Scientist: The target is a cupin domain-containing protein from the TACK group of archaea: MWKIIRSRESNFESYGKGVAEIKRLMRQSSSEGRFEGLGLLKVPSNGIFPKHIHPEREEIYYVLSGSGILMIEDSEVNVSEGDAVYISGNVQHGLKNPSIKDLLVLYATAFK

The starting design is a 75-residue minibinder: MYEGMTSKELVYEIQKLIDRALRDLRKLTPEELAAINEMRDILAAQAKGKAKGMSPAEIRAYINYLDDDLEYPQQ

Modelled complex:
């Protein structure tokens, strides 16, 4: 089975009580395949997507636009447009955007 | 039950329950919600005191994130 998901046919929605915006493009159960979800995450200027963990999933970020700070365990690392990040299920992670431009990230999650 | 746990350990246990529900695209059970709410309350108390691992601001941001995640569509 295959499908095309048209991002322009979806809207960003408030996420985390307004700390970010999200556009969920795809979600499925583990009985349907290994990929759990795909979408876009937008962290506004001075926004914080808090540290969290996905114990039973892996995640990839790809920075589509802007720049920010990846919080990864007890470290902070600058990320910018074109960077890709792999995050295993045992790694605490978050994003913060101290800049004036929105940080836009493609995320993909997979079941372990 | 969770009173001896750090903020990072509490976040891990909360997210573990959420991930289990996500595997089947199912709602959290009443038991899972009760456990998450208990852990959330302990996190909130840690944000008022001296927390290890996460700052008070980080804990408050996580609680706001968590509250939205728990309110996702029931459909």
């Amino acid at each position: 089975m295959w499908k095309i998901i048209r991002s322009r046919e979806s809207n960003f929605e408030s996420y985390g009580k307004g700390v970010a915006e999200i556009k969920r493009l795809m979600r499925q159960s583990s009985s349907e395949g290994r990929f759990e979800g795909l979408g876009l995450l937008k962290v506004p200027s001075n926004g914080i997507f808090p540290k969290h963990i996905h114990p039973e999933r892996e995640e990839i970020y790809y920075v589509l636009s802007g720049s920010g700070i990846l919080m990864i365990e007890d470290s902070e690392v600058n990320v910018s447009e074109g960077d890709a990040v792999y995050i295993s299920g045992n790694v605490q992670h978050g994003l913060k955007n101290p800049s004036i431009k929105d940080l836009l990230v493609l995320y993909a999650t997979a079941f372990k | 039950m969770y009173e001896g746990m750090t903020s990072k350990e509490l976040v891990y246990e909360i997210q573990k329950l959420i991930d289990r529900a996500l595997r089947d695209l199912r709602k959290l059970t009443p038991e899972e919600l009760a456990a998450i709410n208990e852990m959330r309350d302990i996190l909130a108390a840690q944000a008022k005191g001296k927390a290890k691992g996460m700052s008070p601001a980080e804990i408050r941001a996580y609680i706001n994130y968590l509250d939205d995640d728990l309110e996702y569509p029931q459909q």

Where do they meet?

Colleague: The binder's first helix lies along the target's Ile53 to Arg57 and reaches Ser30 and Phe111. Its third helix meets the target's Tyr15 to Lys17 and Phe49 to His52. Every structure and binding outcome here is a computer prediction, not a measurement. Each trial changes the reference, meaning the best binder so far.

Scientist: Alanine 61 to lysine: does binding go up, go down or stay flat?

Colleague: Down, as predicted. Ala61, in the third helix, grazes the target's Pro50. A long, charged side chain may fit poorly there, though the variant has no reliable placement to inspect.

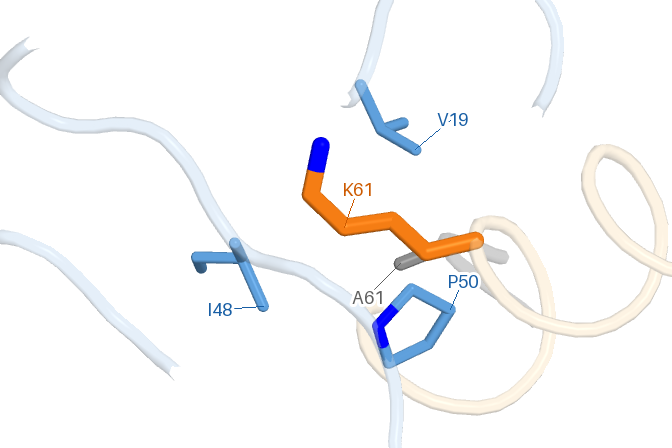
Alanine 61 to lysine near the target's Val19, Ile48 and Pro50, with old side chains gray, new ones orange and target residues blue. These views use one predicted model apiece and draw its polar contacts as dashes; a bond that most other predictions lack is treated as absent in the text.

Scientist: How do aspartate 19 to serine, asparagine 64 to lysine and aspartate 69 to valine compare with the reference?

Colleague: Together they are predicted to bind more weakly, and the docking is uncertain. Asp19, in the first helix, pairs with the target's Arg57 and hydrogen-bonds to its Glu56 backbone; serine lacks the charge. Lys64 might also repel the target's Lys17.

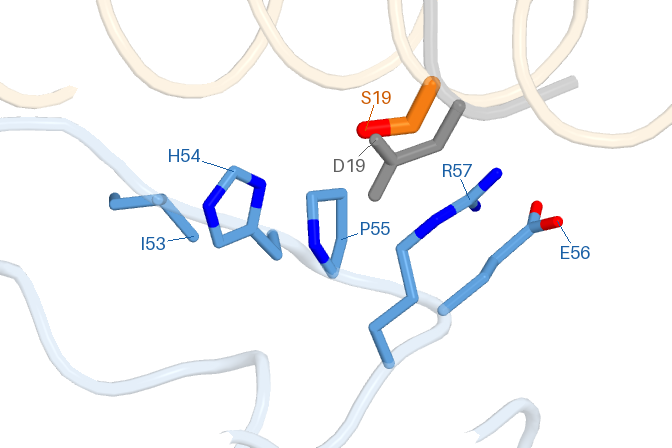
Aspartate 19 to serine beside the target's Ile53 to Arg57.

Scientist: Take glutamine 15 to glutamate, aspartate 69 to asparagine and glutamate 71 to alanine. True or false: binding is poorer?

Colleague: False, it is predicted to be stronger, and this becomes the reference. Asp69 only brushes the target's Tyr15, whereas Asn69 packs and hydrogen-bonds there, perhaps because an amide can both donate and accept. Position 15 stays against the target's Ile53 and Pro55, and 71 makes no lasting contact. The three changes share the credit.

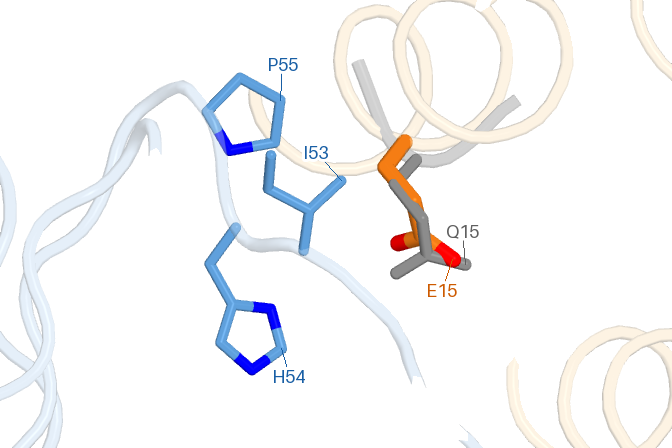
Glutamine 15 to glutamate beside the target's Ile53, His54 and Pro55.

Scientist: Keep or drop lysine 16 to glycine with aspartate 24 to proline?

Colleague: Drop it; predicted binding suffers badly. Lys16 rests on the target's Pro55, and Asp24 skims its Ser29 and Ser30. No dependable complex emerges, possibly because glycine and proline both destabilize the first helix.

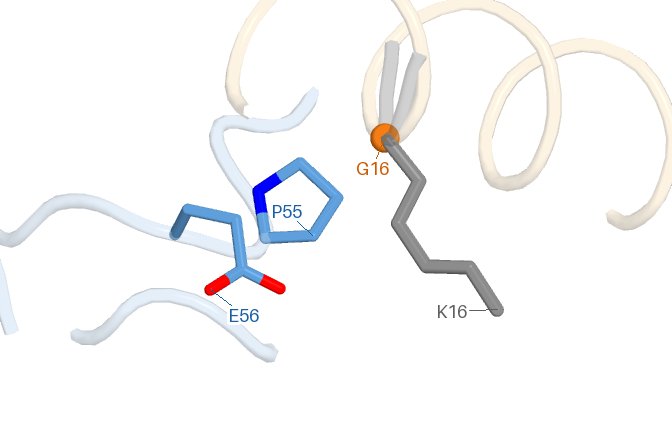
Lysine 16 to glycine, overlaid on the earlier pose, near the target's Pro55 and Glu56.

Scientist: Up, down or flat after arginine 23 to lysine, glutamate 58 to glutamine and asparagine 69 to histidine?

Colleague: Down, by prediction, with an uncertain fit. Three contacts are at stake: binder Arg23 with the target's Ser30 and Phe111, Glu58's salt bridge to the target's Lys51, and Asn69's hydrogen bond to its Tyr15.

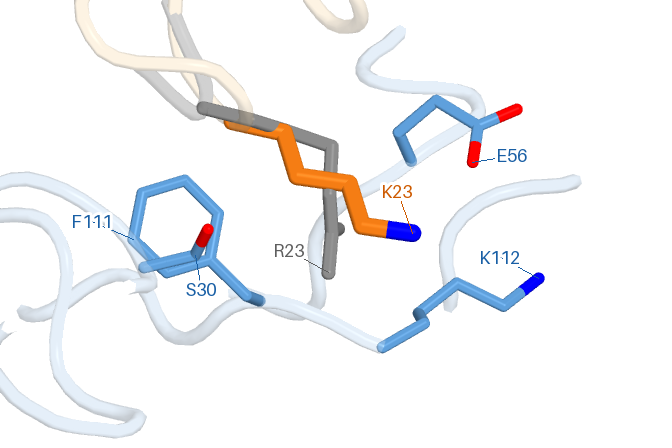
Arginine 23 to lysine, overlaid on the earlier pose, near the target's Ser30, Glu56 and Phe111.

Scientist: Which way does binding move with lysine 8 to glutamate and asparagine 64 to glutamate?

Colleague: The prediction is down. Lys8, in the first helix, pairs with the target's Glu73, so reversing its charge probably brings repulsion. Asn64 touches the target's Lys17, but the docking is too doubtful to show what glutamate does there.

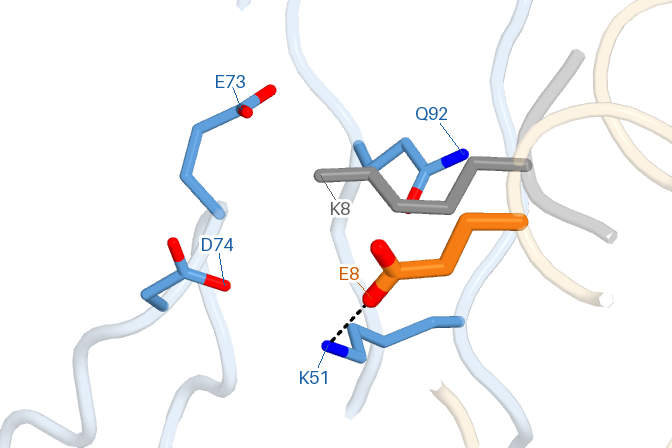
Lysine 8 to glutamate near the target's Glu73, Asp74 and Gln92.

Scientist: Describe how tyrosine 62 to phenylalanine with asparagine 64 to threonine binds.

Colleague: Far more weakly than the reference, the prediction says, with no trustworthy arrangement. Tyr62 lies against the target's His52. Phenylalanine removes its hydroxyl, while branched threonine suits helices poorly; either could matter.

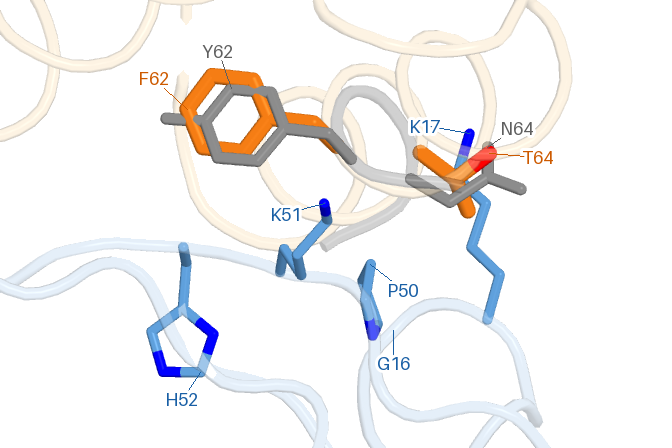
Tyrosine 62 to phenylalanine and asparagine 64 to threonine, overlaid on the earlier pose, near the target's Lys17 and His52.

Scientist: Take lysine 8 to phenylalanine, glutamate 15 to leucine and aspartate 67 to asparagine. True or false: binding is poorer?

Colleague: True, predicted binding is much poorer and the placement unresolved. Neutral residues cannot preserve the salt bridges from Lys8 to the target's Glu73 and from Asp67 to its Lys17. Any extra leucine packing on the target's Ile53 apparently fails to compensate.

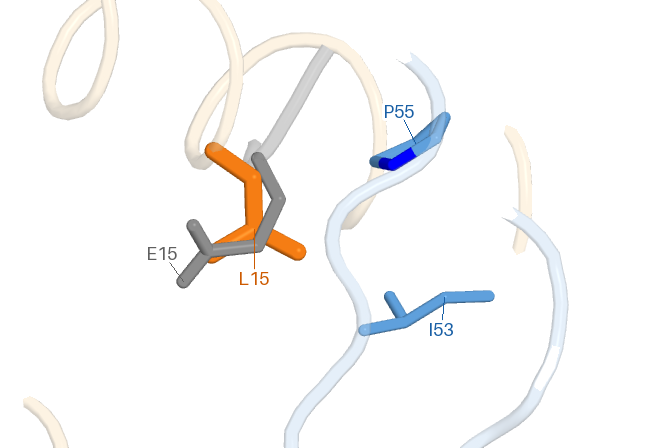
Glutamate 15 to leucine beside the target's Ile53 and Pro55.

Scientist: Would you keep leucine 25 to tryptophan, glutamate 58 to serine and asparagine 64 to histidine?

Colleague: No; predicted binding falls sharply, without a convincing complex. Leu25, in a loop, rests against the target's Gln28 and Ser29, where tryptophan may be too bulky. Serine also gives up the charge pairing with the target's Lys51.

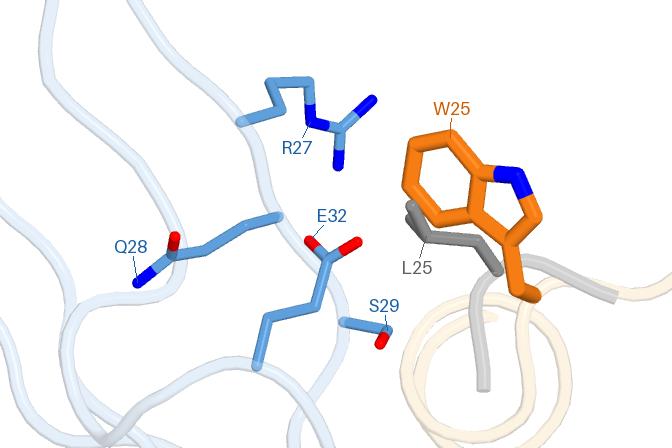
Leucine 25 to tryptophan near the target's Arg27, Gln28 and Ser29.

Scientist: Up, down or flat for leucine 22 to arginine with aspartate 67 to tyrosine?

Colleague: Far down in the prediction, and not reliably docked. Leu22, in the first helix, lightly touches the target's Arg27, Glu36, Arg57 and Phe111. Another arginine could crowd that spot, and tyrosine cannot form a salt bridge with the target's Lys17.

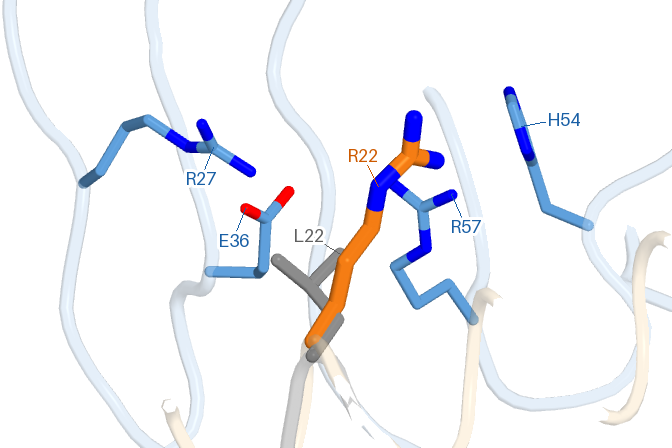
Leucine 22 to arginine, overlaid on the earlier pose, near the target's Arg27, Glu36 and Arg57.

Scientist: And which direction for leucine 22 to aspartate with arginine 23 to lysine?

Colleague: Steeply down, as modelled, again without a settled position. Position 22 may prefer a nonpolar side chain to either charge, though lysine could also fit the target's Ser30 and Phe111 less well than arginine.

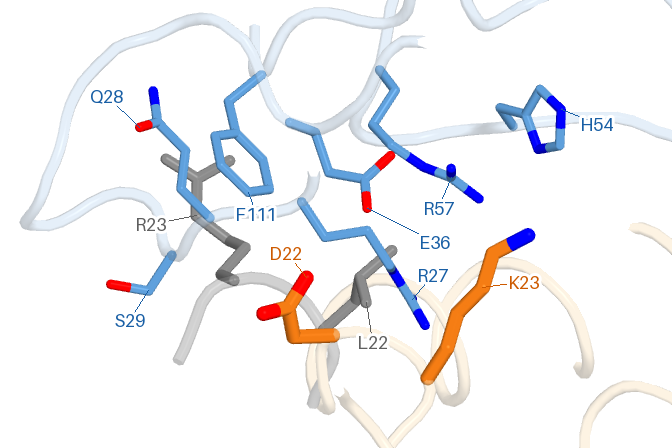
Leucine 22 to aspartate and arginine 23 to lysine, overlaid on the earlier pose, near the target's Arg27, Arg57 and Phe111.

Scientist: How does glutamine 46 to histidine with proline 73 to isoleucine compare?

Colleague: It is predicted to bind more tightly and becomes the reference. The contacts don't explain why. Position 46, in the second helix, has no stable contact either way, and 73 loses a faint one with the target's Arg27.

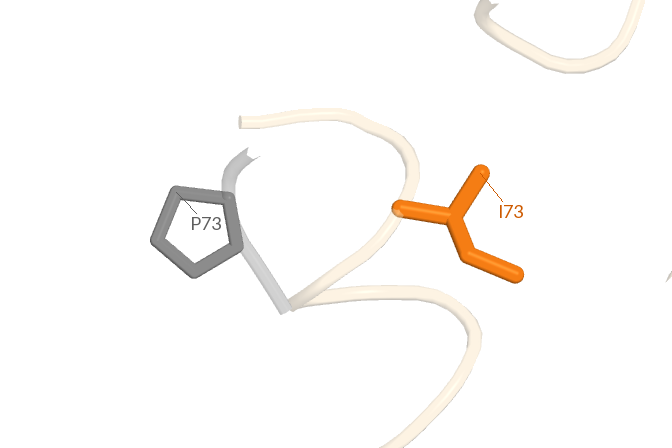
Proline 73 to isoleucine, with the old binder overlaid on the new pose and no target residue close enough to draw.

Scientist: Take leucine 22 to glutamate, arginine 23 to glutamine and glutamate 58 to leucine. True or false: binding is poorer?

Colleague: True, by a wide predicted margin, with no credible docking. Arg23 now also pairs with the target's Glu56 and hydrogen-bonds to its Lys112 backbone. Both that salt bridge and Glu58's to the target's Lys51 need the charges removed here, and position 22 again becomes charged.

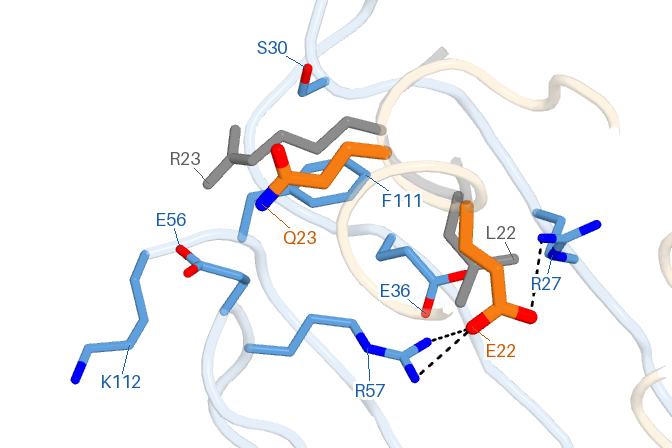
Leucine 22 to glutamate and arginine 23 to glutamine near the target's Glu56, Arg57 and Lys112.

Scientist: Keep or drop leucine 25 to glycine with aspartate 67 to glutamate?

Colleague: Keep it as the reference; predicted binding improves. Gly25 merely grazes the target's Ser29, and position 67 now has no persistent contact as either residue. Binder Arg23 gains a hydrogen bond to the target's Glu56 backbone, perhaps because a more flexible loop lets it settle.

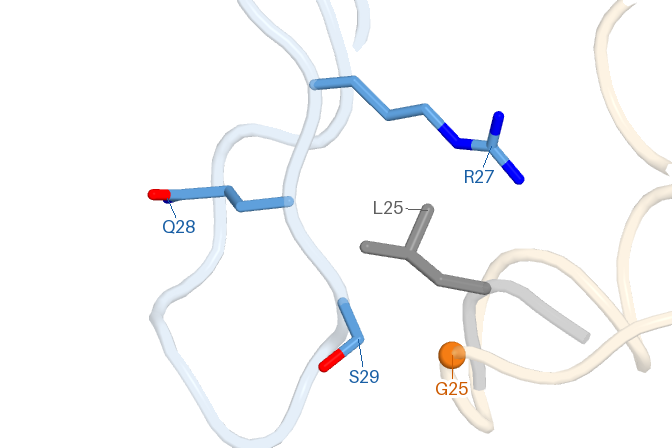
Leucine 25 to glycine near the target's Arg27, Gln28 and Ser29.

Scientist: Up, down or flat after arginine 20 to glutamate, leucine 22 to methionine and arginine 23 to lysine?

Colleague: Down, as computed. Met22 packs against the target's Glu36 and Arg57, but positions 20 and 23 both lose salt bridges to its Glu56. Lys23 holds the target's Ser30 and Phe111 yet loses the hydrogen bonds to its Glu56 and Lys112 backbones, suggesting that arginine's branched tip matters beyond its charge.

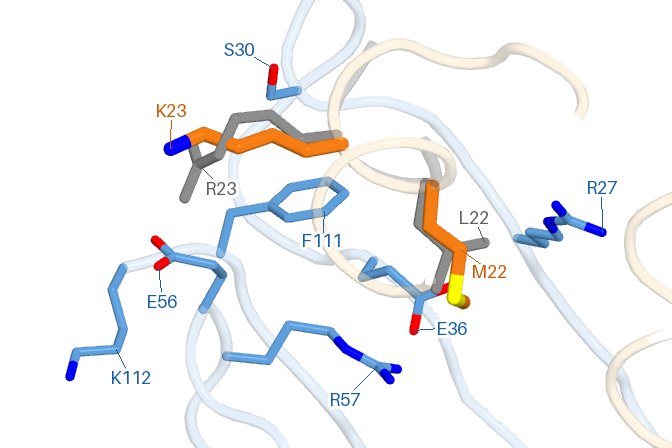
Leucine 22 to methionine and arginine 23 to lysine near the target's Glu36, Glu56, Arg57 and Lys112.

Scientist: Where does binding go with aspartate 19 to asparagine and arginine 23 to leucine?

Colleague: Far down, in the prediction. Asn19 hydrogen-bonds to the target's Arg57 and Pro55 backbone but forms no salt bridge. Leu23 packs on the target's Glu56 and Phe111, without arginine's charge pairing. Binder residues 8, 62 and 69 lose packing too, suggesting the whole interface loosens.

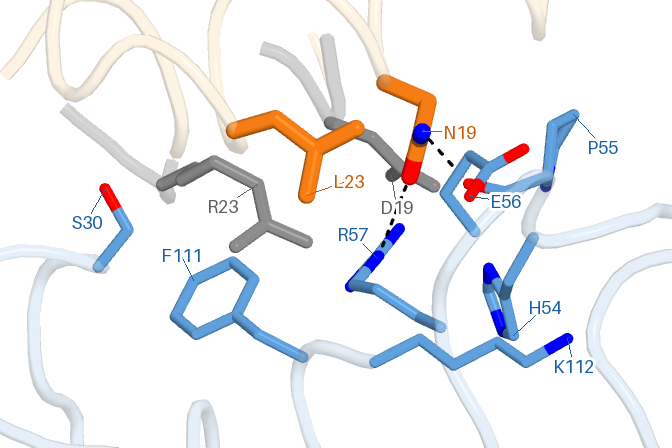
Aspartate 19 to asparagine and arginine 23 to leucine near the target's Pro55, Glu56, Arg57 and Phe111.

Scientist: How does aspartate 68 to serine compare with the reference?

Colleague: It is predicted to bind more tightly and is carried forward. Serine stays against the target's Tyr15 but loses the hydrogen bond to its Gly16 backbone. Binder Ala61 and Tyr62 gain packing on the target's Val19 and Pro50 respectively, while Asn64 leaves its Gly16 and Lys17, and Asp19 stops packing on its Arg57. The smaller residue may let the third helix reseat.

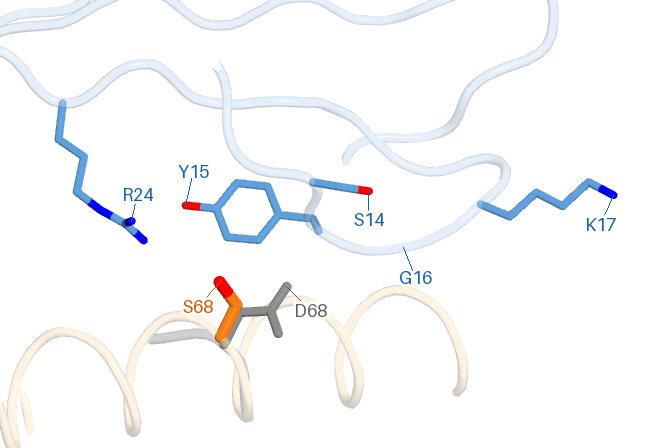
Aspartate 68 to serine near the target's Tyr15, Gly16 and Lys17.

Scientist: Take methionine 1 to glycine. True or false: binding is poorer?

Colleague: False, predicted binding is comparable, so the reference stays. Neither residue at this loose end makes lasting contact with the target.

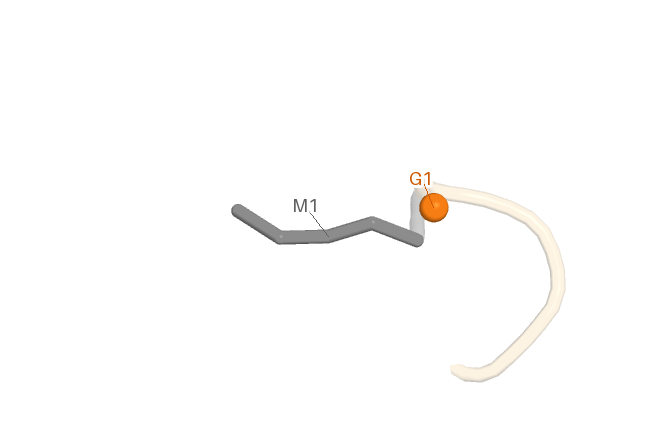
Methionine 1 to glycine, with no target residue close enough to draw.

Scientist: Which design is best overall?

Colleague: The Ser68 variant, which also carries Glu15, Gly25, His46, Glu67, Asn69, Ala71 and Ile73. It is predicted to bind far better than the start, with a confidently modelled interface.

Its sequence is: MYEGMTSKELVYEIEKLIDRALRDGRKLTPEELAAINEMRDILAAHAKGKAKGMSPAEIRAYINYLESNLAYIQQ

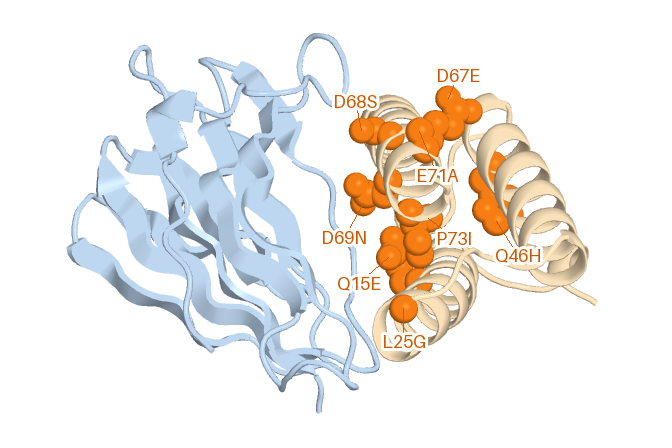
The final complex, target pale blue and binder pale orange, with side chains that differ from the start as orange spheres.

Scientist: What does this target want from a binder?

Colleague: The predictions favor complementary charges along the first helix: Lys8 for the target's Glu73, Asp19 for its Arg57, and Arg20 and Arg23 for its Glu56, with Arg23 also bonding to target backbone. Binder Tyr12, never varied, covers the target's Ile53 and Pro55.

On the third helix, they favor aromatic Tyr62 and Tyr65 against the target's Pro50 and His52, small residues at 61 and 68, and an amide at 69 for the target's Tyr15.

They disfavor removing those charges, putting charge at 22 or tryptophan at 25, and placing glycine or proline within the first helix. Most of these lessons come from combined changes; only the preferences at 61 and 68 rest on single ones.